The target was a ribbon-helix-helix antitoxin protein from an Actinomycetaceae toxin-antitoxin system: MLTYNELTRGGTMDRDSLYDAARQALSREGHEDGGPGFRLDCVDAVTRWVVAVAVEKAAATTLLDADIQGASTVEDLVDLADVQTQAADRRAGA

The starting binder was a nanobody, numbered sequentially along its chain: DVQLQASGGGSVQAGGSLRLSCVASQNVSRLISVGWYRQVPGSQRERVALIYGERTALAGSVEGRFTISRDNAKNSIYLQMNNLKPEDSAVYYCRAKTGTEYWGQGTQVTVSS

This is the structural model for those sequences.
């Protein structure tokens, strides 16, 4: 478990934690090569959803369904989590 | 395919500012994501700033100092870098993605103390 300082080190998002969550979710779904370039548009919808939920939980955010469907790689999901988290922080701070 | 041309690098003193530009050969509005990465020799490229759709994200080390923007009329992506520090010295690359990723050739930024 990462501390608050580790989660916010270098910014608002620890992308390594998100990649690890995605890799672990893919491993549980039978894909041992789940790195940043892993193609999500080549797996079934259940696998894509499970990985997206793992990223959502790790980032403590909610991704839009359209964004999840449009993501081509694990990196795209992590990027979406990053922009979504920063957008939410800006709304909360306003 | 998308071709990207980066420019605007140079040498500045710490505390100074630079604006990087990246011109795309296709409509920037049709790209899913665009961003800026940087790399020092011997290290992996690191993400600096990203636009995904209409939303932006900045690396924590540059938040409050850098701003990313897009000008669709000029097919350009910009990185405004303020309050530069020596640790910002790197080759800066623009990146575009629409399923396949495309990279610019890079532009050197050197910040002296």
């Amino acid at each position: 478990m990462l501390t608050y300082n580790e989660l916010t080190r270098g910014g608002t998002m620890d992308r390594d934690s998100l990649y690890d969550a995605a890799r672990q979710a893919l491993s549980r779904e039978g894909h041992e090569d789940g790195g940043p370039g892993f193609r999500l548009d080549c797996v079934d919808a259940v696998t894509r959803w499970v990985v997206a939920v793992a990223v959502e939980k790790a980032a403590a955010t909610t991704l839009l369904d359209a964004d999840i469907q449009g993501a081509s790689t694990v990196e795209d999901l992590v990027d979406l989590a990053d922009v979504q988290t920063q957008a939410a922080d800006r709304r909360a701070g306003a | 395919d998308v071709q990207l041309q980066a420019s605007g690098g140079g040498s500045v003193q710490a505390g100074g500012s630079l604006r990087l530009s990246c011109v795309a050969s296709q409509n920037v509005s049709r790209l899913i994501s665009v961003g800026w990465y940087r790399q020092v020799p011997g290290s992996q490229r690191e993400r600096v700033a990203l636009i995904y759709g209409e939303r932006t994200a900045l690396a924590g080390s540059v938040e409050g100092r850098f701003t990313i923007s897009r000008d669709n009329a000029k097919n350009s992506i910009y990185l405004q870098m303020n309050n530069l520090k020596p640790e910002d010295s790197a080759v800066y690359y623009c990146r575009a993605k629409t399923g396949t990723e495309y990279w610019g050739q890079g532009t050197q930024v050197t910040v002296s103390s």

All structures and effects on binding described here were computed, not measured.

The first candidate, Thr56→Tyr + Arg95→Lys + Gly99→Glu, was predicted to be neutral. In the binder's CDR2, Tyr56 kept a backbone hydrogen bond to target Arg90, adding packing and further hydrogen bonding there. In CDR3, Lys95 preserved the salt bridge to target Glu75, while Glu99 only grazed target Arg39. The added contacts brought no net gain, and the starting sequence remained the best design so far.

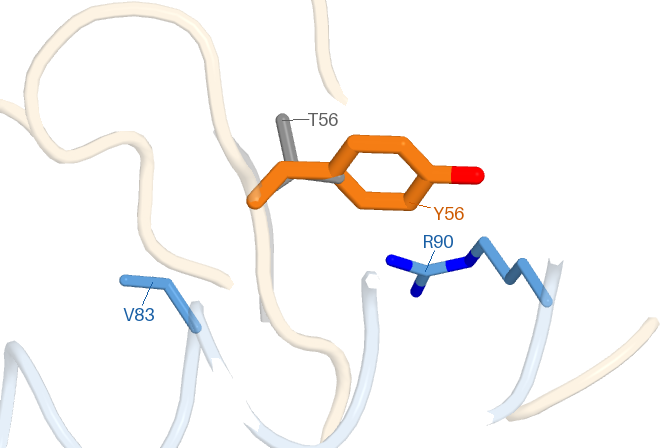
Thr56→Tyr near target Val83 and Arg90, with the old side chain in gray, the new one in orange and target residues in blue. Dashes in these pictures mark polar contacts in a single prediction; some don't hold up in repeat predictions, and the text doesn't count them.

With Arg55→Ala + Ala57→His, the modelled interaction became much weaker, and no reliable binding mode emerged. Binder Arg55 had formed a salt bridge with target Asp67, hydrogen-bonded to Gln84 and leaned on Val83; alanine could supply little of this. Binder Ala57 had sat against target Asp82, Val83 and Gln86, where a histidine ring may have been too bulky. Both mutations were discarded.

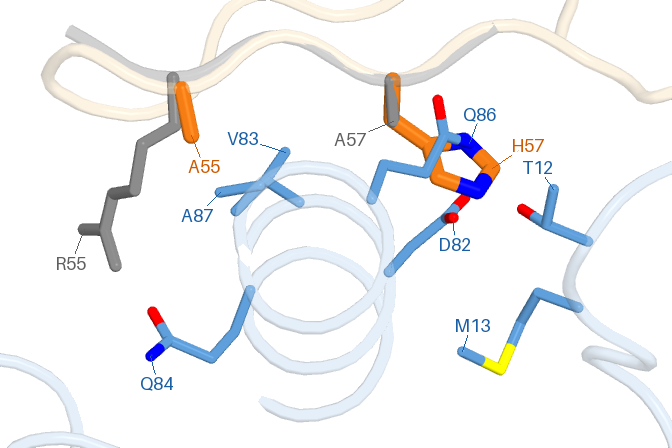
Arg55→Ala + Ala57→His, laid onto the earlier pose, near target Asp82, Val83, Gln84 and Gln86.

Thr56→Met + Gly99→Tyr was expected to reduce affinity sharply. The binder could no longer be placed with confidence, which the old contacts did not readily explain. Thr56 had bonded to target Arg90 through its backbone, something methionine could also do, and Gly99 had merely brushed target Ser72.

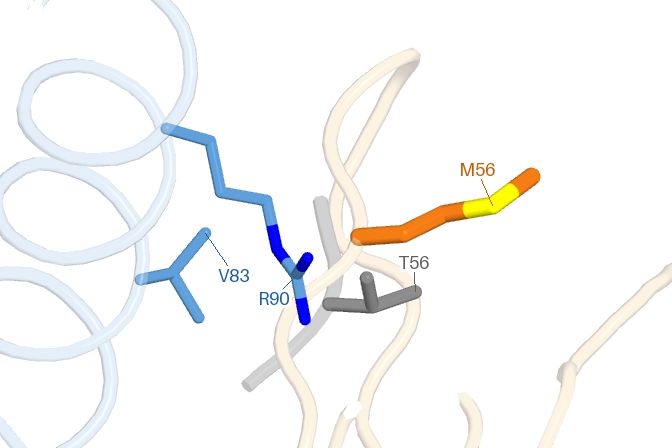
Thr56→Met beside target Val83 and Arg90.

The candidate Thr56→Tyr + Leu58→Ser + Gly99→Tyr was predicted to be strongly deleterious, and its pose was uncertain. Tyr56 had been tolerated earlier, so suspicion fell on the other mutations. Binder Leu58 had made a backbone hydrogen bond to target Gln86, and serine might have supported that stretch of CDR2 less well. Tyr99 was shared with the preceding candidate, but had not been tested alone.

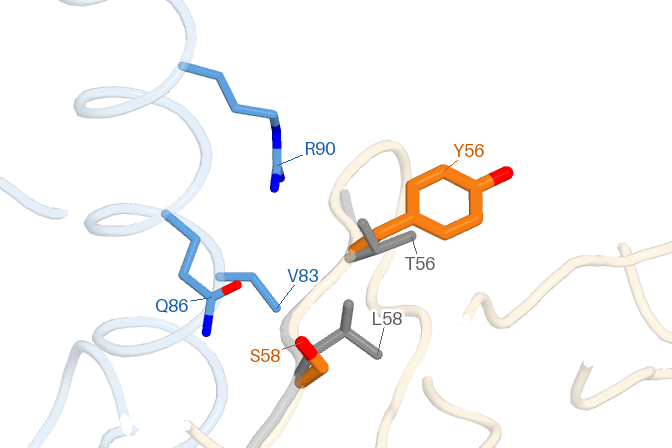
Thr56→Tyr + Leu58→Ser on the earlier pose, with target Val83, Gln86 and Arg90.

Tyr52→His + Lys97→His made the modelled interaction far weaker and left no dependable pose. The ring of binder Tyr52 had covered target Asp76, Asp79, Leu80 and Val83. Binder Lys97 had formed salt bridges with target Glu75 and Asp76 and a hydrogen bond with Thr73. Histidine, smaller than tyrosine and mostly uncharged at neutral pH, was probably a poor substitute in either role.

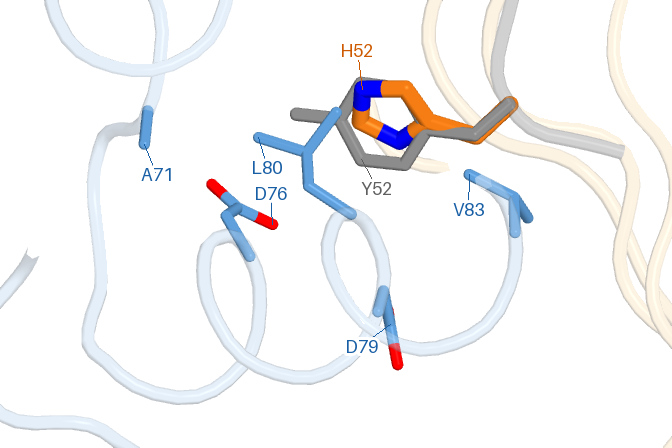
Tyr52→His superimposed on the earlier pose, among target Asp76, Asp79, Leu80 and Val83.

For Tyr52→Phe + Arg55→Ser + Ala57→Ser, predicted affinity was essentially unchanged. Binder Phe52 covered the same target residues as tyrosine, suggesting that the ring mattered more than its hydroxyl. Ser55 still touched target Val83 but gave up the bonds to Asp67 and Gln84, while the small Ser57 gained hydrogen bonds to target Asp82 and Gln86. Gains and losses may have cancelled, and the starting design was kept.

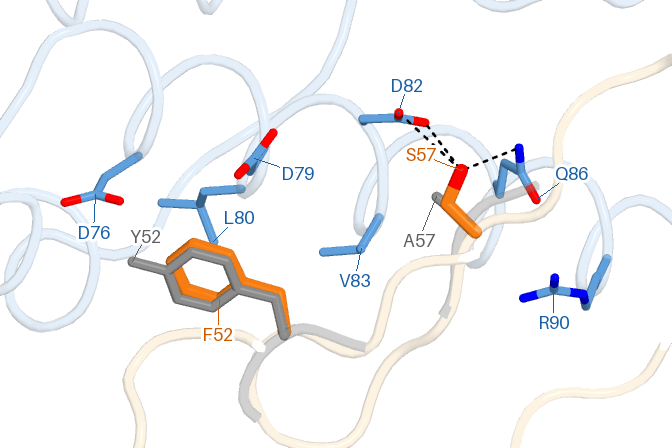
Tyr52→Phe + Ala57→Ser against target Asp76, Asp79, Leu80, Asp82, Val83 and Gln86.

A large drop in affinity was predicted for Arg55→Lys + Gly99→Gln, which yielded no trustworthy pose. Lysine kept the positive charge that had faced target Asp67, though it lacked arginine's spread of hydrogen-bond donors. Since serine had been tolerated at binder position 55 and glutamate at 99, the contacts offered no clear explanation.

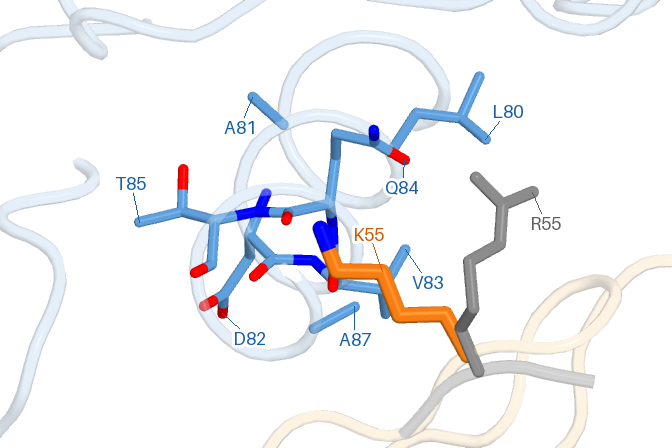
Arg55→Lys placed on the earlier pose, near target Leu80, Val83, Gln84 and Ala87.

Tyr52→Phe + Leu58→Glu + Arg95→Gln was predicted to be highly deleterious. The model found no convincing arrangement of the complex, although Phe52 had been accommodated before. Glutamine at binder position 95 could not keep the salt bridge to target Glu75, and Glu58 added negative charge to a binder facing an acidic surface. Poorer charge complementarity was a plausible cause.

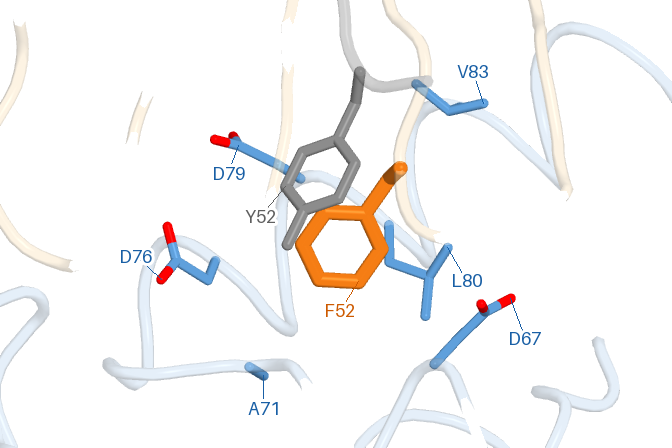
Tyr52→Phe with target Asp76, Asp79, Leu80 and Val83.

The modelled interaction weakened greatly with Tyr52→Arg + Ala57→Leu + Ala59→Phe, and the docking became unreliable. Arginine might have seemed suited to target Asp76 and Asp79, but it removed the aromatic ring lying over Leu80 and Val83. Binder Leu57 may have crowded a site that had accepted alanine and serine. Binder Ala59 had made no lasting target contact.

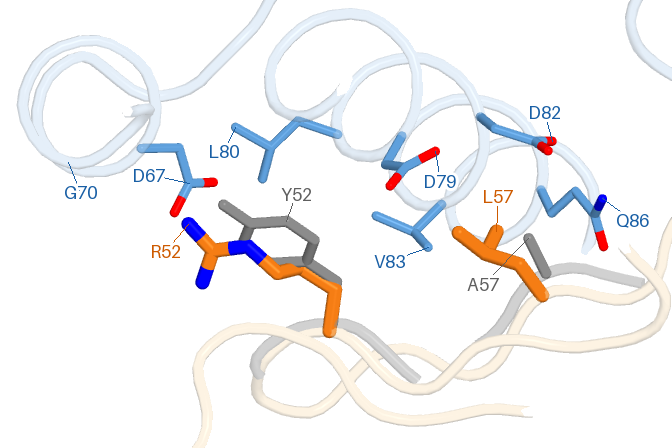
Tyr52→Arg + Ala57→Leu overlaid on the earlier pose, beside target Asp79, Leu80, Asp82, Val83 and Gln86.

Tyr52→Asp + Arg55→Met was expected to reduce affinity severely, and gave no well-defined complex. Aspartate replaced the binder's broad ring with a short, negative side chain next to target Asp76 and Asp79, probably losing packing and adding repulsion. Methionine gave up the salt bridge to target Asp67, but its own effect could not be separated.

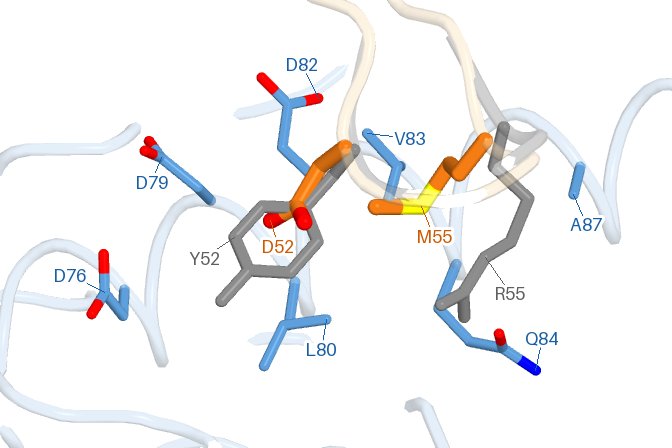
Arg55→Met + Tyr52→Asp on the earlier pose, facing target Asp76, Asp79, Leu80, Val83 and Gln84.

The pair Thr56→Val + Gly99→Leu also proved strongly deleterious in the prediction, with no secure placement of the binder. Valine resembled threonine in shape and could in principle have kept the backbone bond to target Arg90, and Gly99 had hardly engaged the target. The contacts left this loss unexplained.

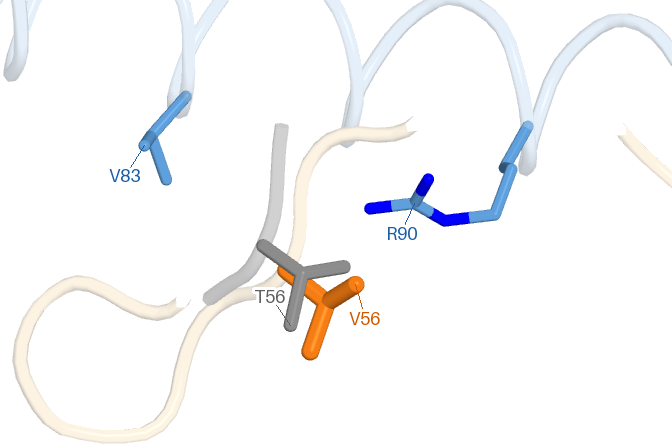
Thr56→Val next to target Val83 and Arg90.

Ile32→Leu + Arg55→Leu was expected to enhance affinity. In CDR1, binder Leu32 packed against target Asp76, whereas isoleucine had made no consistent contact. Binder Leu55 lost the salt bridge to target Asp67 and the hydrogen bond to Gln84, but rested against Val83, Gln84 and Ala87. This largely nonpolar patch of helix plausibly suited a compact hydrophobic side chain, though either mutation could have supplied the gain. Both were carried forward as the best design so far.

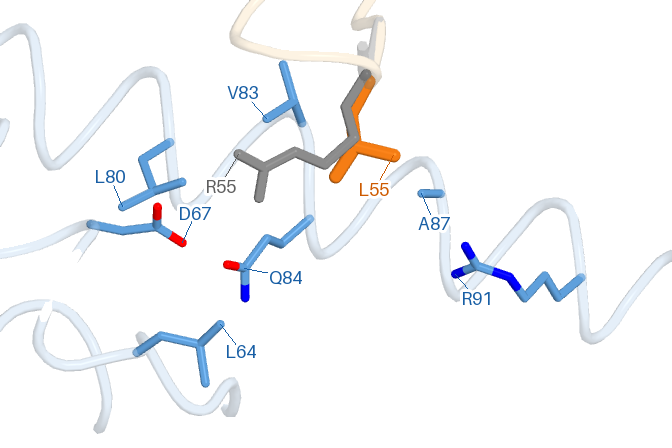
Arg55→Leu among target Asp67, Leu80, Val83, Gln84 and Ala87.

Adding Leu31→Phe + Leu58→Tyr + Thr98→Asp made the modelled interaction stronger. Binder positions 31 and 98 had no persistent target contacts before or after, and Tyr58 simply kept the backbone hydrogen bond to target Gln86. The new contact appeared elsewhere, between the backbone of binder Gly99 and target Arg39. The benefit may therefore have been indirect, through loop shape. All three mutations joined the best design so far.

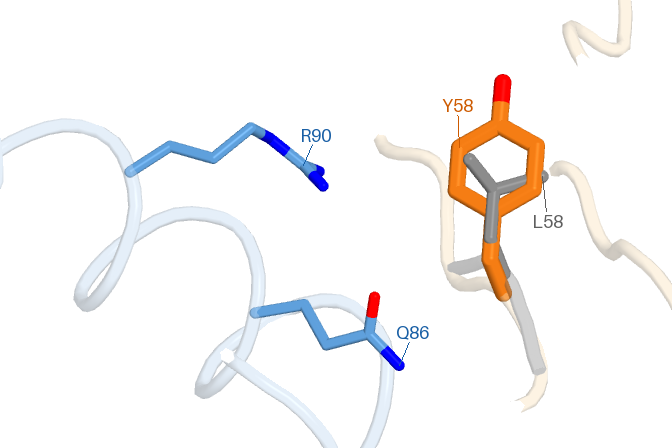
Leu58→Tyr alongside target Gln86 and Arg90.

Arg30→Ser + Gly99→Arg was predicted to be beneficial. Binder residue 30 made no regular target contact in either form, and Arg99 retained the backbone hydrogen bond to target Arg39. Binder Lys97 actually lost its bonds to target Thr73 and Glu75, keeping the salt bridge to Asp76. The contacts did not account for the gain, although moving a positive charge from CDR1 to CDR3 might have suited the acidic target. This candidate became the best design so far.

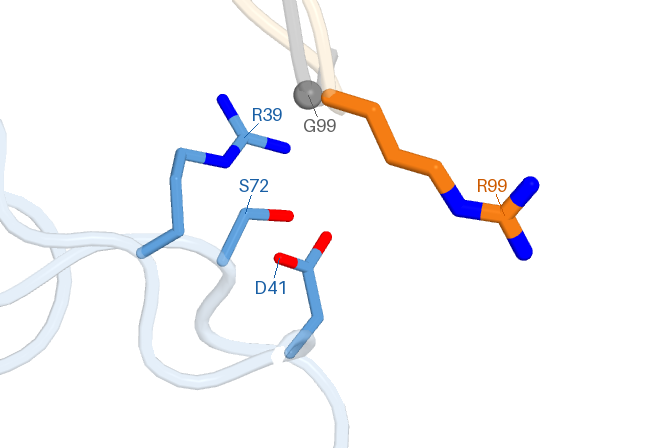
Gly99→Arg near target Arg39, Asp41 and Ser72.

With Leu50→Glu + Leu55→Ile, predicted affinity fell steeply and the pose could not be resolved. Binder Leu50 had packed against target Asp79 and Val83, so glutamate would have put a negative charge beside both a carboxylate and a nonpolar side chain. Isoleucine was the milder change, but its branching near the backbone might have altered the fit against target Val83, Gln84 and Ala87. Neither mutation was kept.

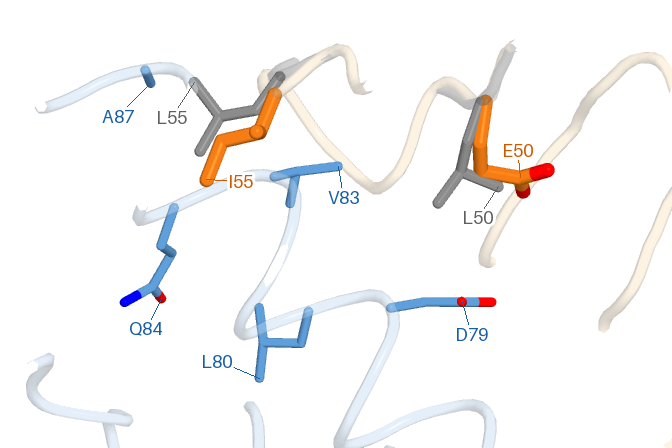
Leu55→Ile + Leu50→Glu mapped onto the earlier pose, with target Asp79, Leu80, Val83, Gln84 and Ala87.

Tyr52→Lys + Thr56→Ala produced a much weaker modelled interaction. In the best design so far, binder Tyr52 both packed against the target helix and hydrogen-bonded to the backbone of Asp76. Lys52 instead formed a salt bridge with target Asp67 and kept only the packing against Leu80. Ala56 retained the backbone bond to target Arg90 but lost the additional hydrogen bond that threonine had by then acquired. Binder Leu32 gained contacts with target Gly70 and Leu80, yet neither these nor the salt bridge appeared to repay the losses.

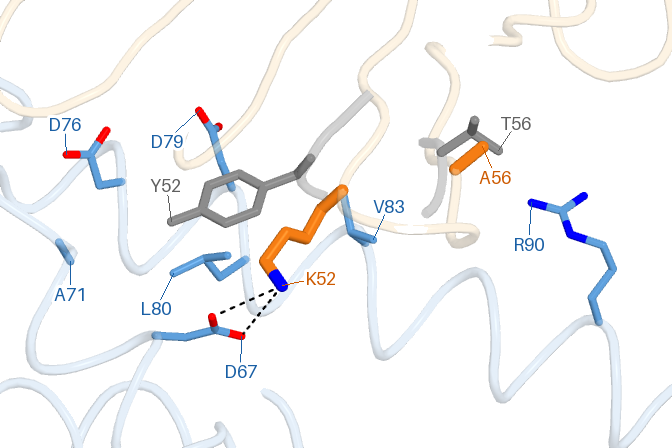
Tyr52→Lys + Thr56→Ala with target Asp67, Asp76, Asp79, Leu80, Val83 and Arg90.

The candidate Tyr52→Asp + Leu55→Asn was predicted to be very deleterious and lacked a credible binding mode. Aspartate again brought negative charge toward target Asp76 and Asp79, while asparagine put a polar amide where leucine had met target Val83 and Ala87. Together they probably stripped away much of CDR2's nonpolar contact.

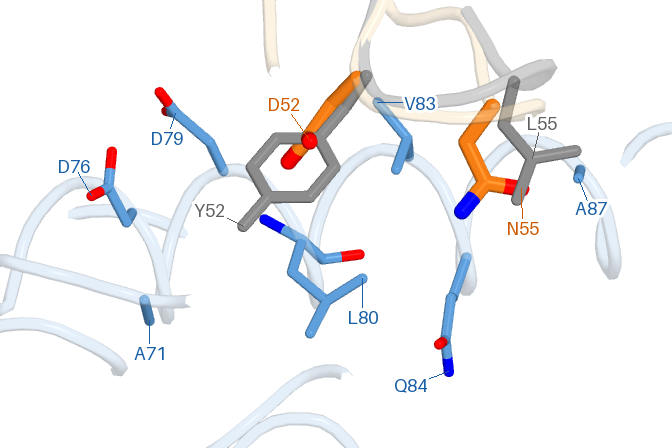
Tyr52→Asp + Leu55→Asn laid over the earlier pose, near target Asp76, Asp79, Leu80, Val83 and Ala87.

Leu32→Tyr + Arg99→Tyr was expected to reduce affinity greatly. Binder Tyr32 kept the packing against target Asp76 and even added a hydrogen bond to it. Tyr99, however, lost the backbone bond to target Arg39 and only skimmed Arg39, Asp41 and Ser72. Binder Glu101 also left the vicinity of the like-charged target Glu75, suggesting that CDR3 had shifted. Every candidate carrying Tyr99 had fared badly, though always with other mutations present.

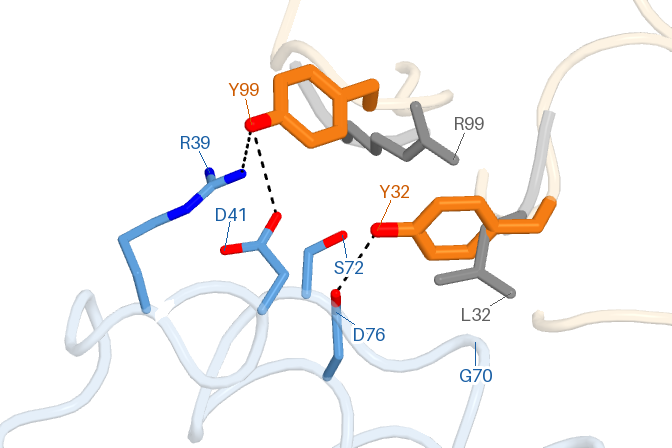
Arg99→Tyr + Leu32→Tyr near target Arg39, Asp41, Gly70, Ser72 and Asp76.

For Tyr52→His + Thr56→Gln + Arg99→Glu, the modelled interaction was far weaker, with no reliable pose. Histidine again replaced the binder ring that had spanned target Asp76 to Val83, and glutamine changed a residue hydrogen-bonded to target Arg90. Glu99 reversed a charge in CDR3, although it had been tolerated in the first candidate. His52 was a likely contributor, but was not isolated.

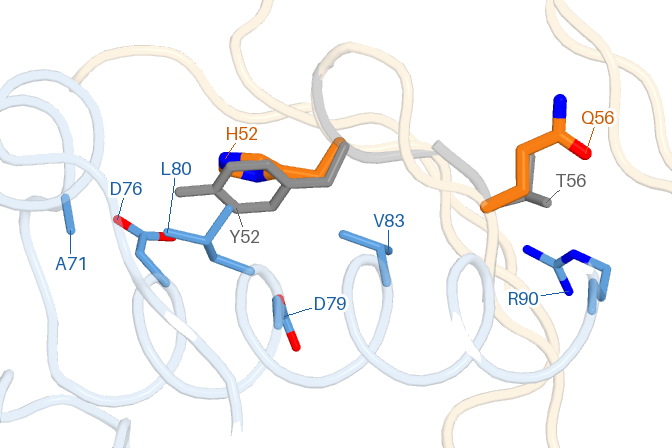
Tyr52→His + Thr56→Gln set on the earlier pose, beside target Asp76, Asp79, Leu80, Val83 and Arg90.

The best design overall carried Arg30→Ser + Leu31→Phe + Ile32→Leu + Arg55→Leu + Leu58→Tyr + Thr98→Asp + Gly99→Arg. Its interface was modelled with confidence, and its predicted interaction was far stronger than that of the starting design.

Its sequence was: DVQLQASGGGSVQAGGSLRLSCVASQNVSSFLSVGWYRQVPGSQRERVALIYGELTAYAGSVEGRFTISRDNAKNSIYLQMNNLKPEDSAVYYCRAKDRTEYWGQGTQVTVSS

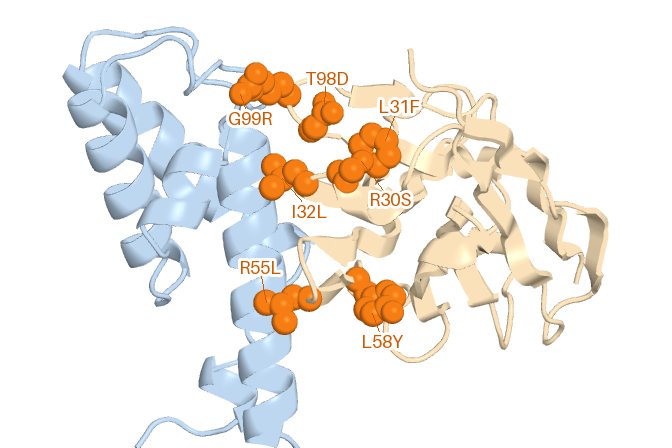
The whole final complex, with the target in pale blue, the binder in pale orange and side chains that differ from the start as orange spheres.

The predictions favored a binder that laid CDR2 along the target helix from Asp76 to Arg90, with nonpolar side chains around Val83. Binder position 52 called for tyrosine, or possibly phenylalanine, over target Asp76, Asp79, Leu80 and Val83. Leucines at 32, 50 and 55 extended this packing. Position 57 appeared to need a small residue, alanine or serine, while Thr56 and the backbone of Tyr58 bonded to target Arg90 and Gln86.

Around this core, the favored designs met target carboxylates with positive side chains: framework Arg47 at Asp82, arginine or lysine at 95 facing Glu75, and Lys97 at Asp76. The backbone of binder Arg99 held target Arg39. A salt bridge to target Asp67 was dispensable.

The predictions disfavored candidates with histidine or a charged residue at binder position 52, glutamate at 50 or 58, bulk at 57, tyrosine at 99, or no positive charge at 95 or 97. Because mutations were always tested in combination, these patterns were inferences, and the most consistent was to keep the aromatic ring at position 52.